# Side-chain choices in a minibinder for methylmalonyl-CoA epimerase

The target is methylmalonyl-CoA epimerase from Alphaproteobacteria.

Target sequence: MNEELKEESLIPAIEIDHIGHAVPNLEIAINNYQRIFGMLASDIKVVEQQGIRIAYLSLGNVKIELMEPLNDKSPINKFLARNPKGGIHHYCIVTNDINSSYDRSVSNQLNVLNKPTKGHHGRNLYFIHPSETNGALIEIEEPAKKQ

Starting binder, a helical design of 79 residues: SLSEEFAEFVRENMEGLADAIDEADAAADDDDDDDDGEELIFLEDAYFVLSMAFSVYMDNPGDEELEEELLEIIQSYQQ

Modelled complex:
């Protein structure tokens, strides 16, 4: 049943890799996730050139990617201005064949923000424009290598 | 060096995009809001994508494949 639907889709969805949660204060958000849900955060990583600070909270096969603006040039500043307490910025859907999914996206006139490009973990990814997906920014990413 | 020149080229494009975001935001603030709301969202998301790709490149400066990917991203939002 689900396999037939996936074979006919533009971007067959396999799993959610992560949910990007933009927050005004990373340390407070980490503490809240730990205190409320018992989730353990990774070390904080400063991504200077992207203008954000990041921490991950893993739950099963999904990660919460907490992001805080590093400075006034951060790409999530305007999002937080509209969502001052924080909010879900994007989430990432894994597809097995990212190049085929991208080609189908474009040939079916789905508005995408970029061609598949390498992210920080070496996995190719692209984003779908939120107008296509009911206002959610959705990242499409290839699977992690099985090594 | 060539990789430093490329990084500066990308930074200049990122600054241009940041300026466009500020202009779109200022237009939305003058009570005439919302004809520009979708452009602001596109610009912000484009900036997020470009910022991510640039940070990957700066971890691997001079990587020709990453340079090509960055050029394609920059070109895609100029059109």
């Amino acid at each position: 049943m689900n396999e037939e639907l996936k074979e006919e889709s533009l971007i067959p969805a396999i799993e959610i890799d992560h949910i990007g949660h933009a927050v005004p204060n990373l340390e407070i958000a980490i503490n809240n996730y730990q205190r409320i849900f018992g989730m353990l955060a990774s070390d904080i990583k400063v991504v200077e050139q992207q203008g954000i600070r990041i921490a991950y909270l893993s739950l099963g096969n999904v990660k919460i990617e907490l992001m805080e603006p590093l400075n006034d040039k951060s790409p999530i500043n305007k999002f937080l201005a509209r969502n001052p307490k924080g909010g879900i910025h994007h989430y990432c859907i894994v597809t097995n064949d990212i190049n085929s999914s991208y080609d189908r996206s474009v040939s079916n006139q789905l508005n995408v923000l970029n061609k598949p490009t390498k992210g920080h973990h070496g996995r190719n990814l692209y984003f779908i424009h939120p107008s296509e997906t009911n206002g959610a920014l959705i990242e499409i990413e290839e699977p992690a290598k099985k090594q | 060096s060539l990789s430093e020149e490329f990084a500066e080229f990308v930074r200049e494009n990122m600054e241009g995009l940041a300026d466009a975001i500020d202009e779109a935001d200022a237009a939305a603030d003058d009570d005439d809001d919302d004809d520009d709301g979708e452009e602001l969202i596109f610009l912000e998301d484009a900036y997020f994508v470009l910022s991510m790709a640039f940070s990957v490149y700066m971890d691997n400066p001079g990587d020709e494949e990453l340079e090509e990917e960055l050029l394609e991203i920059i070109q895609s939002y100029q059109q």

The target's site combines nonpolar residues (Pro75, Ile76, Leu113, Phe127), polar ones (Gln49, Gln50, Thr117, His120) and the positively charged Lys78 and Arg82. The binder's second helix supplies most of the contacts, flanked by the first and third.

All structures and binding outcomes here are computed, and none has been checked by experiment. Each variant makes replacements in the binder, starting from the best design so far.

## Variant 1

Would Ile41Gly/Phe42Met/Asp45Ser bind better or worse than the starting design?

Result: Far worse, by prediction. On helix 2, Met42 loses the phenylalanine's contact with target Leu113, while Ser45 adds target Pro130. The binder shifts, and its Asp25 loses a salt bridge to target Lys78. Glycine may also loosen the helix, but the effects cannot be separated.

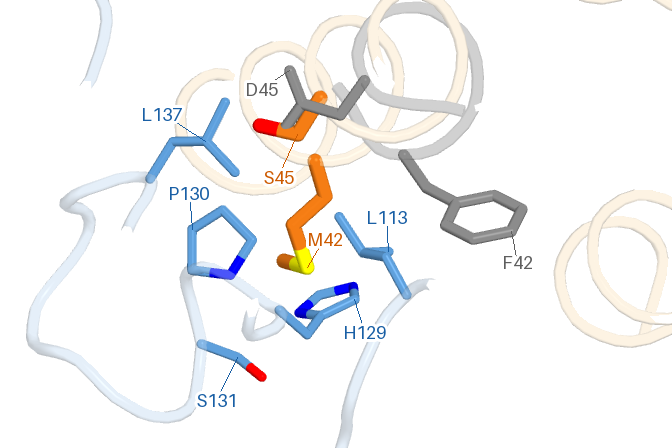
Asp45Ser and Phe42Met, with old side chains gray, new ones orange, and target residues including Leu113, His129 and Leu137 blue. These views use one predicted model apiece and draw its polar contacts as dashes; only those that persist from model to model count as bonds in the text.

## Variant 2

Is binding lost with Ser55Ile?

Result: Yes, predicted binding declines sharply. Ser55, on helix 2, hydrogen-bonds to target His120. Isoleucine cannot, and it lies against target Gln50 and Pro75 in a different binding arrangement. This spot probably suits a small, polar side chain.

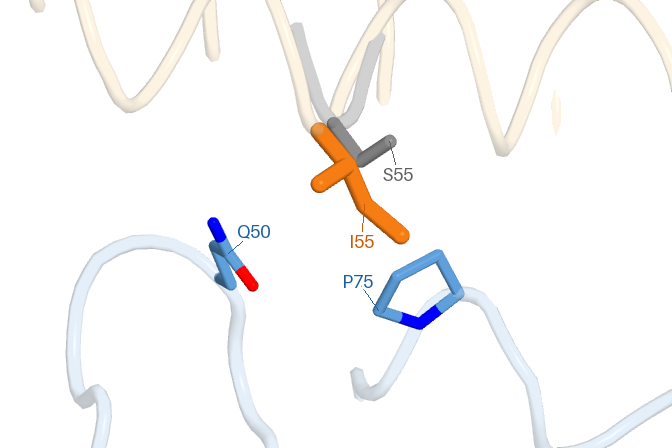
Ser55Ile near target Gln50 and Pro75, with the old binder laid onto the new pose.

## Variant 3

Claim: Glu44Asp gives a better binder than the best design so far. Agree or disagree?

Result: Disagree; it is predicted to bind far worse. At this helix 2 position, either acid touches target Lys78 and forms a salt bridge with target Arg82. Aspartate is shorter, but the contacts do not explain the drop.

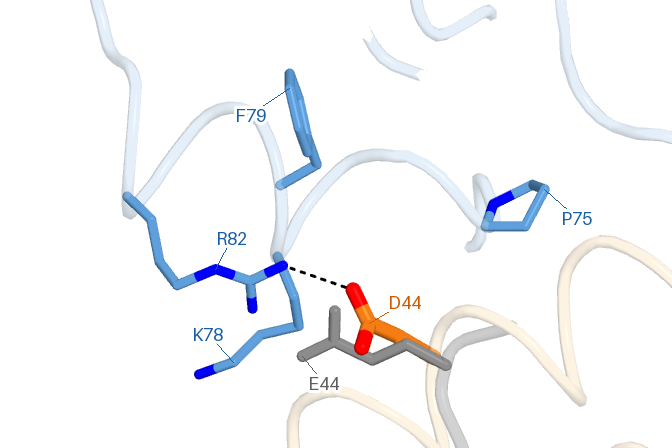
Glu44Asp beside target Lys78, Phe79 and Arg82.

## Variant 4

How does Asp45Asn/Val49Leu/Met58Glu compare with the best design so far?

Result: It is expected to underperform badly. The original helix 2 residues meet target Leu137, Leu113, Asn114, Phe127 and Gln49. The variant alters charge and shape together and cannot be placed reliably on the target, so the cause is unresolved.

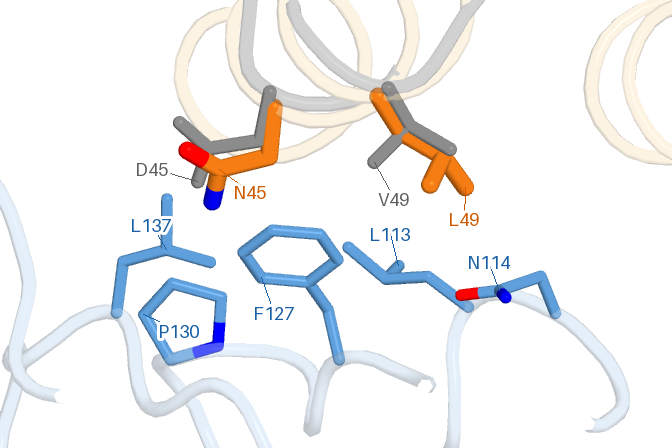
Val49Leu and Asp45Asn near target Leu113, Phe127 and Leu137.

## Variant 5

Is it true that Phe42Ile/Ser51Asp/Ser55Ile would leave binding unaffected?

Result: No, predicted binding drops steeply, and no dependable complex emerges. Ser55Ile, already harmful alone, may be enough. Removing the ring beside target Leu113 and adding a charge beside target Gln50 could also contribute.

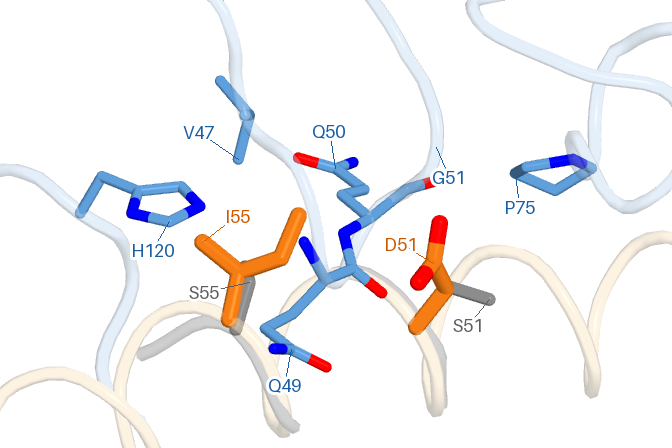
Ser55Ile and Ser51Asp, laid onto the earlier design's pose, near target Gln49, Gln50 and His120.

## Variant 6

How would you characterise the impact of Phe42Thr on the bound state?

Result: The modelled bound state is strongly destabilised. Thr42 gains a hydrogen bond to target His129 but no longer reaches target Leu113, and binder Asp25 stops packing against target Lys78. The new bond apparently cannot replace the ring's broad nonpolar surface.

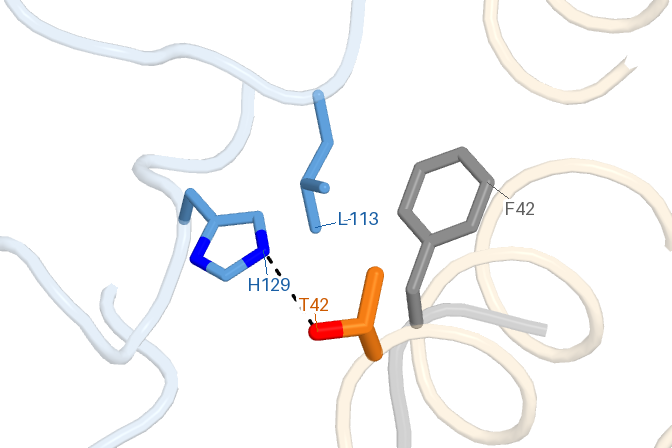
Phe42Thr beside target Leu113 and His129.

## Variant 7

Would Glu69Gln bind better or worse than the best design so far?

Result: Neither; predicted binding is about the same. On helix 3, glutamine keeps the hydrogen bonds to target Thr117 and the backbone of target Lys118, so the negative charge seems dispensable. Glu69 stays.

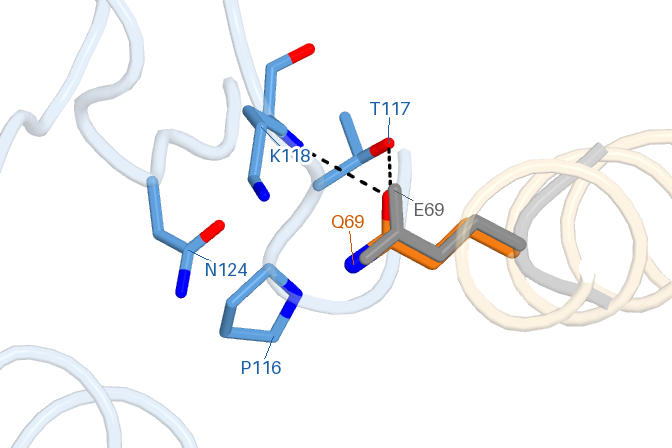
Glu69Gln beside target Thr117 and Lys118.

## Variant 8

Is binding lost with Glu44Leu?

Result: Yes, computed binding declines severely, leaving the binder's placement uncertain. Leucine cannot form the salt bridge to target Arg82. Since aspartate also fares poorly, glutamate's charge and reach probably both matter.

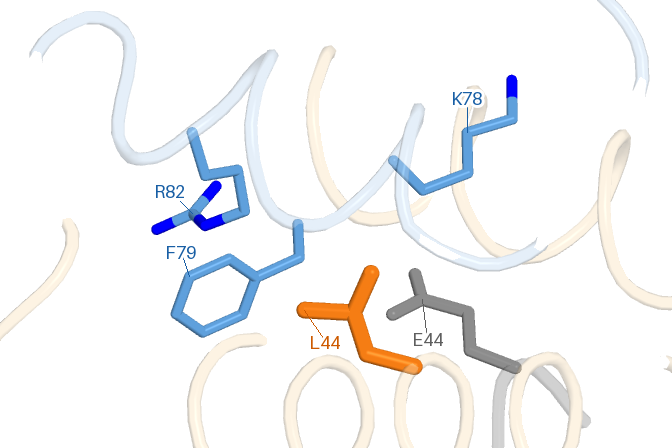
Glu44Leu near target Lys78, Phe79 and Arg82.

## Variant 9

Claim: Val49Leu/Met52Phe/Ser55Pro improves on the best design so far. Agree or disagree?

Result: Disagree; predicted binding is far worse, with no trustworthy bound structure. Proline removes the hydroxyl that bonds to target His120 and may kink helix 2. Phenylalanine may fit poorly where flexible Met52 meets target Gln50 and Leu125. Neither effect is isolated.

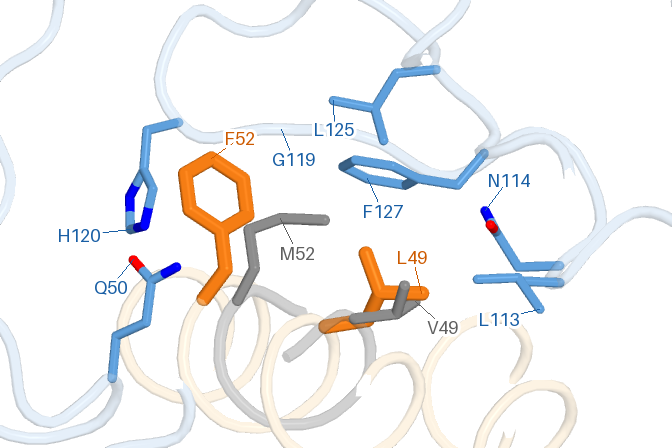
Met52Phe and Val49Leu, laid onto the earlier design's pose, near target Gln50, Leu125 and Phe127.

## Variant 10

How does Leu40Tyr/Val49Trp/Ile73Tyr compare with the best design so far?

Result: It is predicted to underperform. Tyr40 meets target Lys78, Trp49 hydrogen-bonds to target Asn114 but leaves target Leu113, and Tyr73 on helix 3 moves from target Thr117 to Leu113 and Asn114. Binder Asp63 gains a salt bridge to target Lys118, while binder Glu69 loses its hydrogen bond to target Thr117. The added bulk may disturb the fit despite the new contacts.

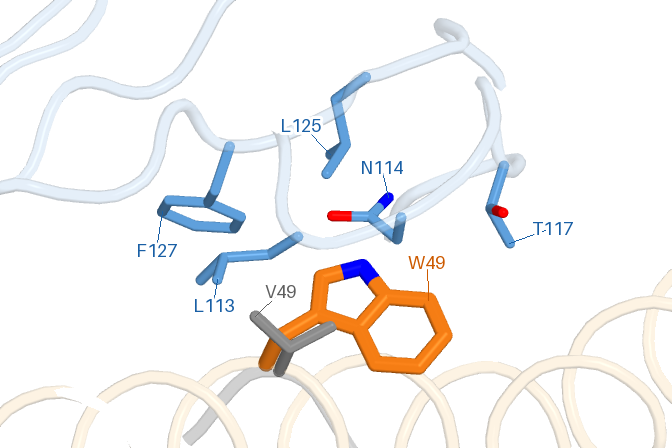
Val49Trp among target Leu113, Asn114, Thr117 and Phe127.

## Variant 11

Is it true that Phe42Tyr would leave binding unaffected?

Result: Yes, predicted binding is essentially unaffected, and Phe42 stays. Tyrosine still rests against target Leu113 and His129. Binder Asp25 loses its packing against target Lys78 here too, so the penalty for threonine more likely reflects the missing ring.

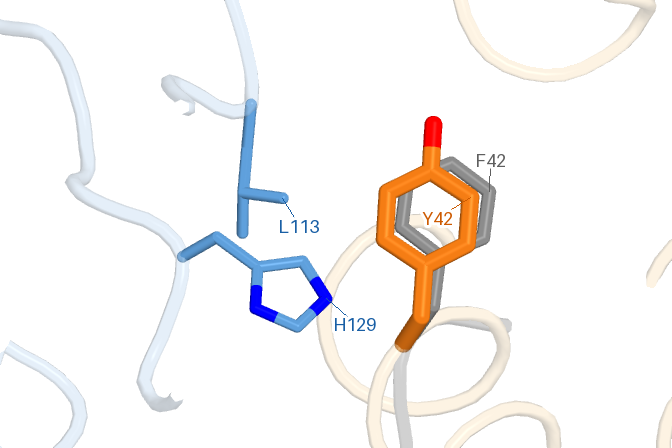
Phe42Tyr beside target Leu113 and His129.

## Variant 12

How would you characterise the impact of Ala46Met on the bound state?

Result: The modelled bound state is stabilised. Ala46, on helix 2, makes no lasting contact, whereas methionine reaches target Leu113, taking over that contact from binder Val49. The longer side chain probably covers this nonpolar patch better. This becomes the best design so far.

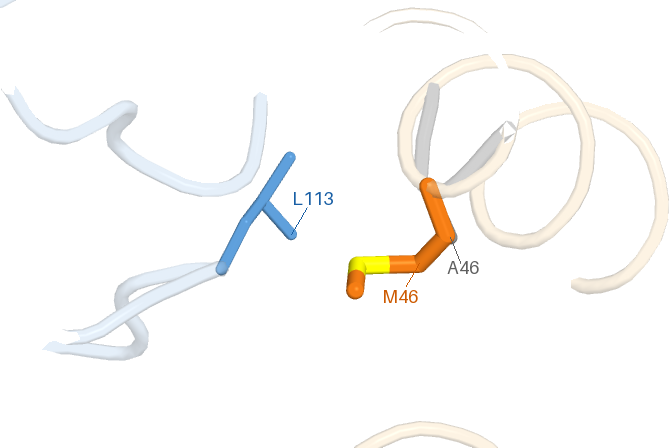
Ala46Met beside target Leu113.

## Variant 13

Would Met46Ile/Phe48Arg/Met52His bind better or worse than the best design so far?

Result: Far worse in the prediction, which finds no reliable placement. On helix 2, Phe48 nestles among target Met67, Pro75, Ile76, His89, His90 and Phe127. Burying arginine's charge there is probably costly, though the loss of both methionines may share the blame.

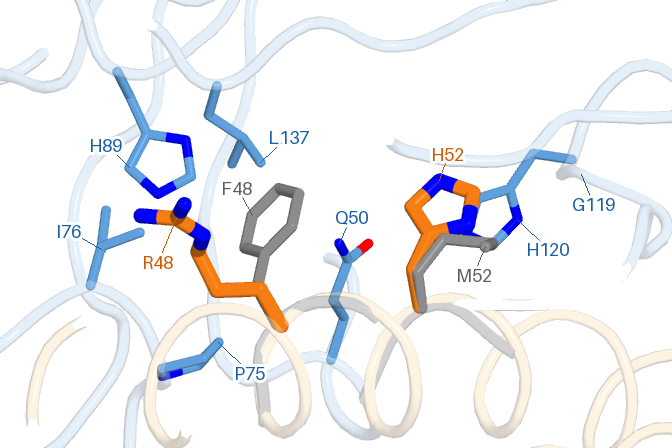
Phe48Arg and Met52His, laid onto the earlier design's pose, near target Gln50, Pro75, Ile76 and His89.

## Variant 14

Is binding lost with Met58Tyr?

Result: Yes, predicted binding declines greatly. Near the end of helix 2, either residue touches target Gln49, but with tyrosine, binder Met52 loses contact with target Gln50. The rigid ring may disturb nearby packing, although this small change hardly explains so large a drop.

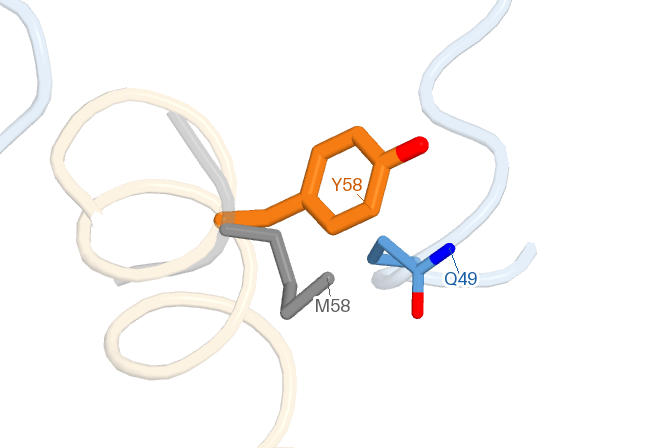
Met58Tyr beside target Gln49.

## Variant 15

Claim: Ser51Thr gives a better binder than the best design so far. Agree or disagree?

Result: Disagree; predicted binding is about equal. Either helix 2 residue lies against target Gln50 and Pro75, so the extra methyl group seems merely tolerated. The variant is not carried forward.

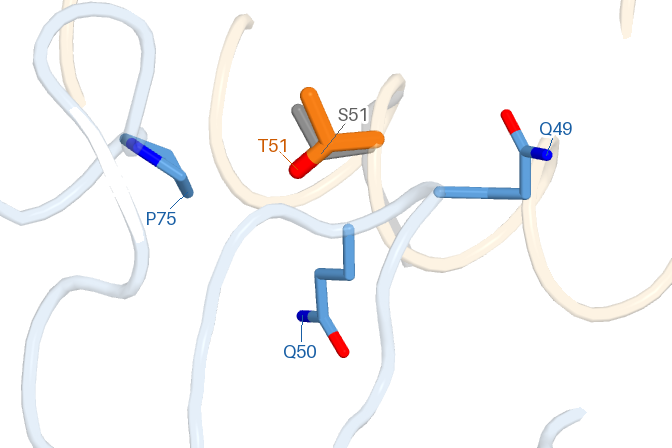
Ser51Thr near target Gln49, Gln50 and Pro75.

## Variant 16

How does Ala18His/Val49Ile/Ser51Thr compare with the best design so far?

Result: It is predicted to outperform it, and all three replacements are kept. His18 gives helix 1 a new contact with target Lys73. Ile49 reaches target Leu113 while holding Asn114 and Phe127. Meanwhile, binder Phe42, Thr51 and Ser55 lose touch with target His129, Pro75 and Gln50, respectively. Ser51Thr is neutral alone, so the gain probably involves His18, Ile49 or both.

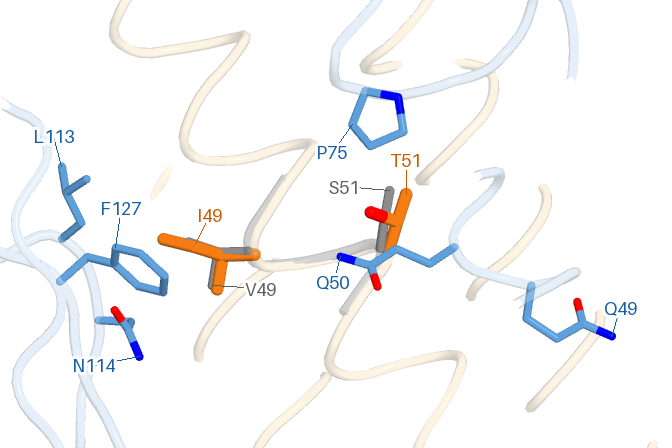
Val49Ile and Ser51Thr near target Gln50, Leu113, Asn114 and Phe127.

## Variant 17

Is it true that Ile73Val would leave binding unaffected?

Result: Yes, computed binding hardly changes. Ile73, on helix 3, now only grazes target Thr117, so little seems lost when the shorter valine falls out of contact. Ile73 stays.

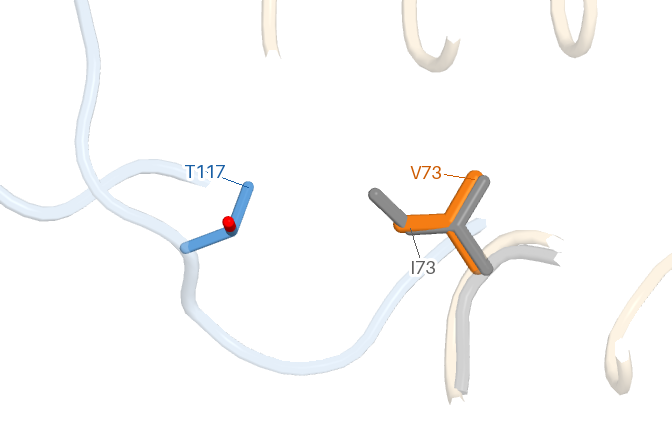
Ile73Val near target Thr117.

## Variant 18

How would you characterise the impact of Glu69Thr on the bound state?

Result: Its predicted stability is about the same, and Glu69 stays. Threonine keeps the hydrogen bond to target Thr117 but not the one to the target Lys118 backbone. Helix 3 also loses packing against target Lys115 and Lys118, while binder Ser55 regains target Gln50. This edge appears forgiving.

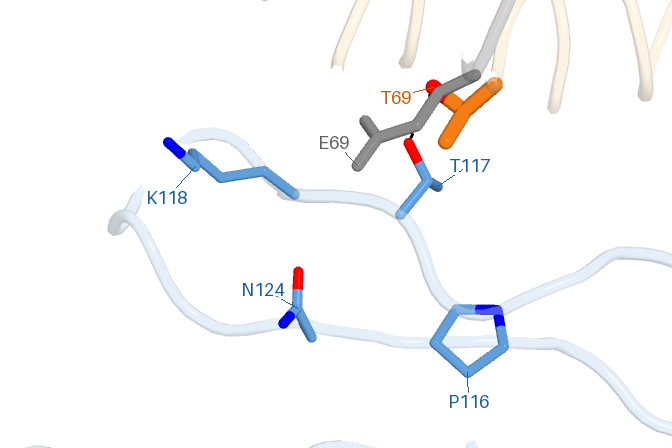
Glu69Thr beside target Thr117 and Lys118.

## Variant 19

Would Glu44Trp/Met52Trp/Asp59Leu bind better or worse than the best design so far?

Result: Far worse, by prediction, with no credible complex. Trp44 forfeits the salt bridge to target Arg82, and Trp52 may crowd target Gln50 and Leu125. Binder Asp59 only brushes target His120, but its part cannot be separated from theirs.

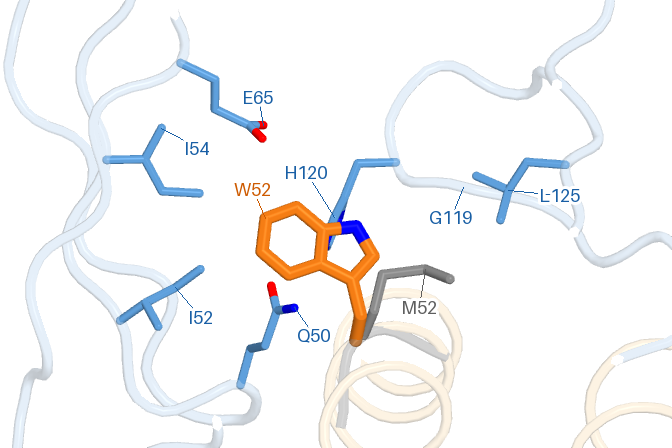
Met52Trp, laid onto the earlier design's pose, near target Gln50, His120 and Leu125.

## The best design overall

Variant 16, which differs from the start by Ala18His/Ala46Met/Val49Ile/Ser51Thr, has a confidently modelled interface and is predicted to bind better than the starting design.

Final sequence: SLSEEFAEFVRENMEGLHDAIDEADAAADDDDDDDDGEELIFLEDMYFILTMAFSVYMDNPGDEELEEELLEIIQSYQQ

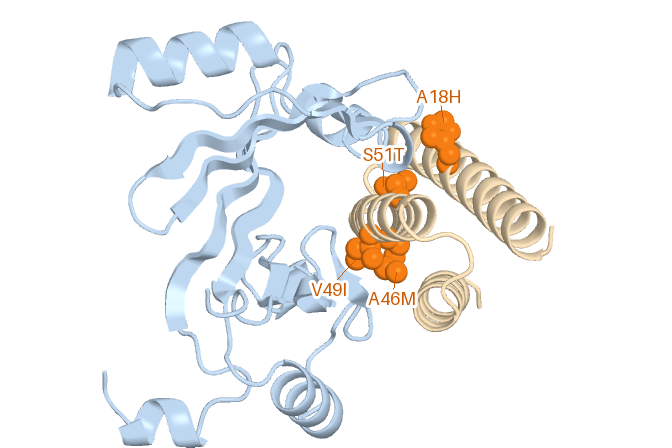
The final complex, with the target pale blue, the binder pale orange and side chains that differ from the start as orange spheres.

## What this target wants

The predictions favor a nonpolar face on binder helix 2: Phe48 in the pocket around target Ile76 and Phe127, with an aromatic ring at 42, methionine at 46 and valine or isoleucine at 49 around target Leu113. They also favor two polar anchors, glutamate at 44 for target Arg82 and serine at 55 for target His120.

On the flanks, binder Asp22 and Asp25 pair with target Lys78 and binder His18 meets target Lys73, though none is tested alone. Binder position 51 accepts serine or threonine, 73 accepts isoleucine or valine, and 69 accepts several hydrogen-bonding partners for target Thr117.

The predictions argue against shortening Glu44 or making it nonpolar, and against threonine at 42, isoleucine at 55 and tyrosine at 58. Replacing Phe48 or Met52 also looks risky, although that evidence comes only from combined replacements.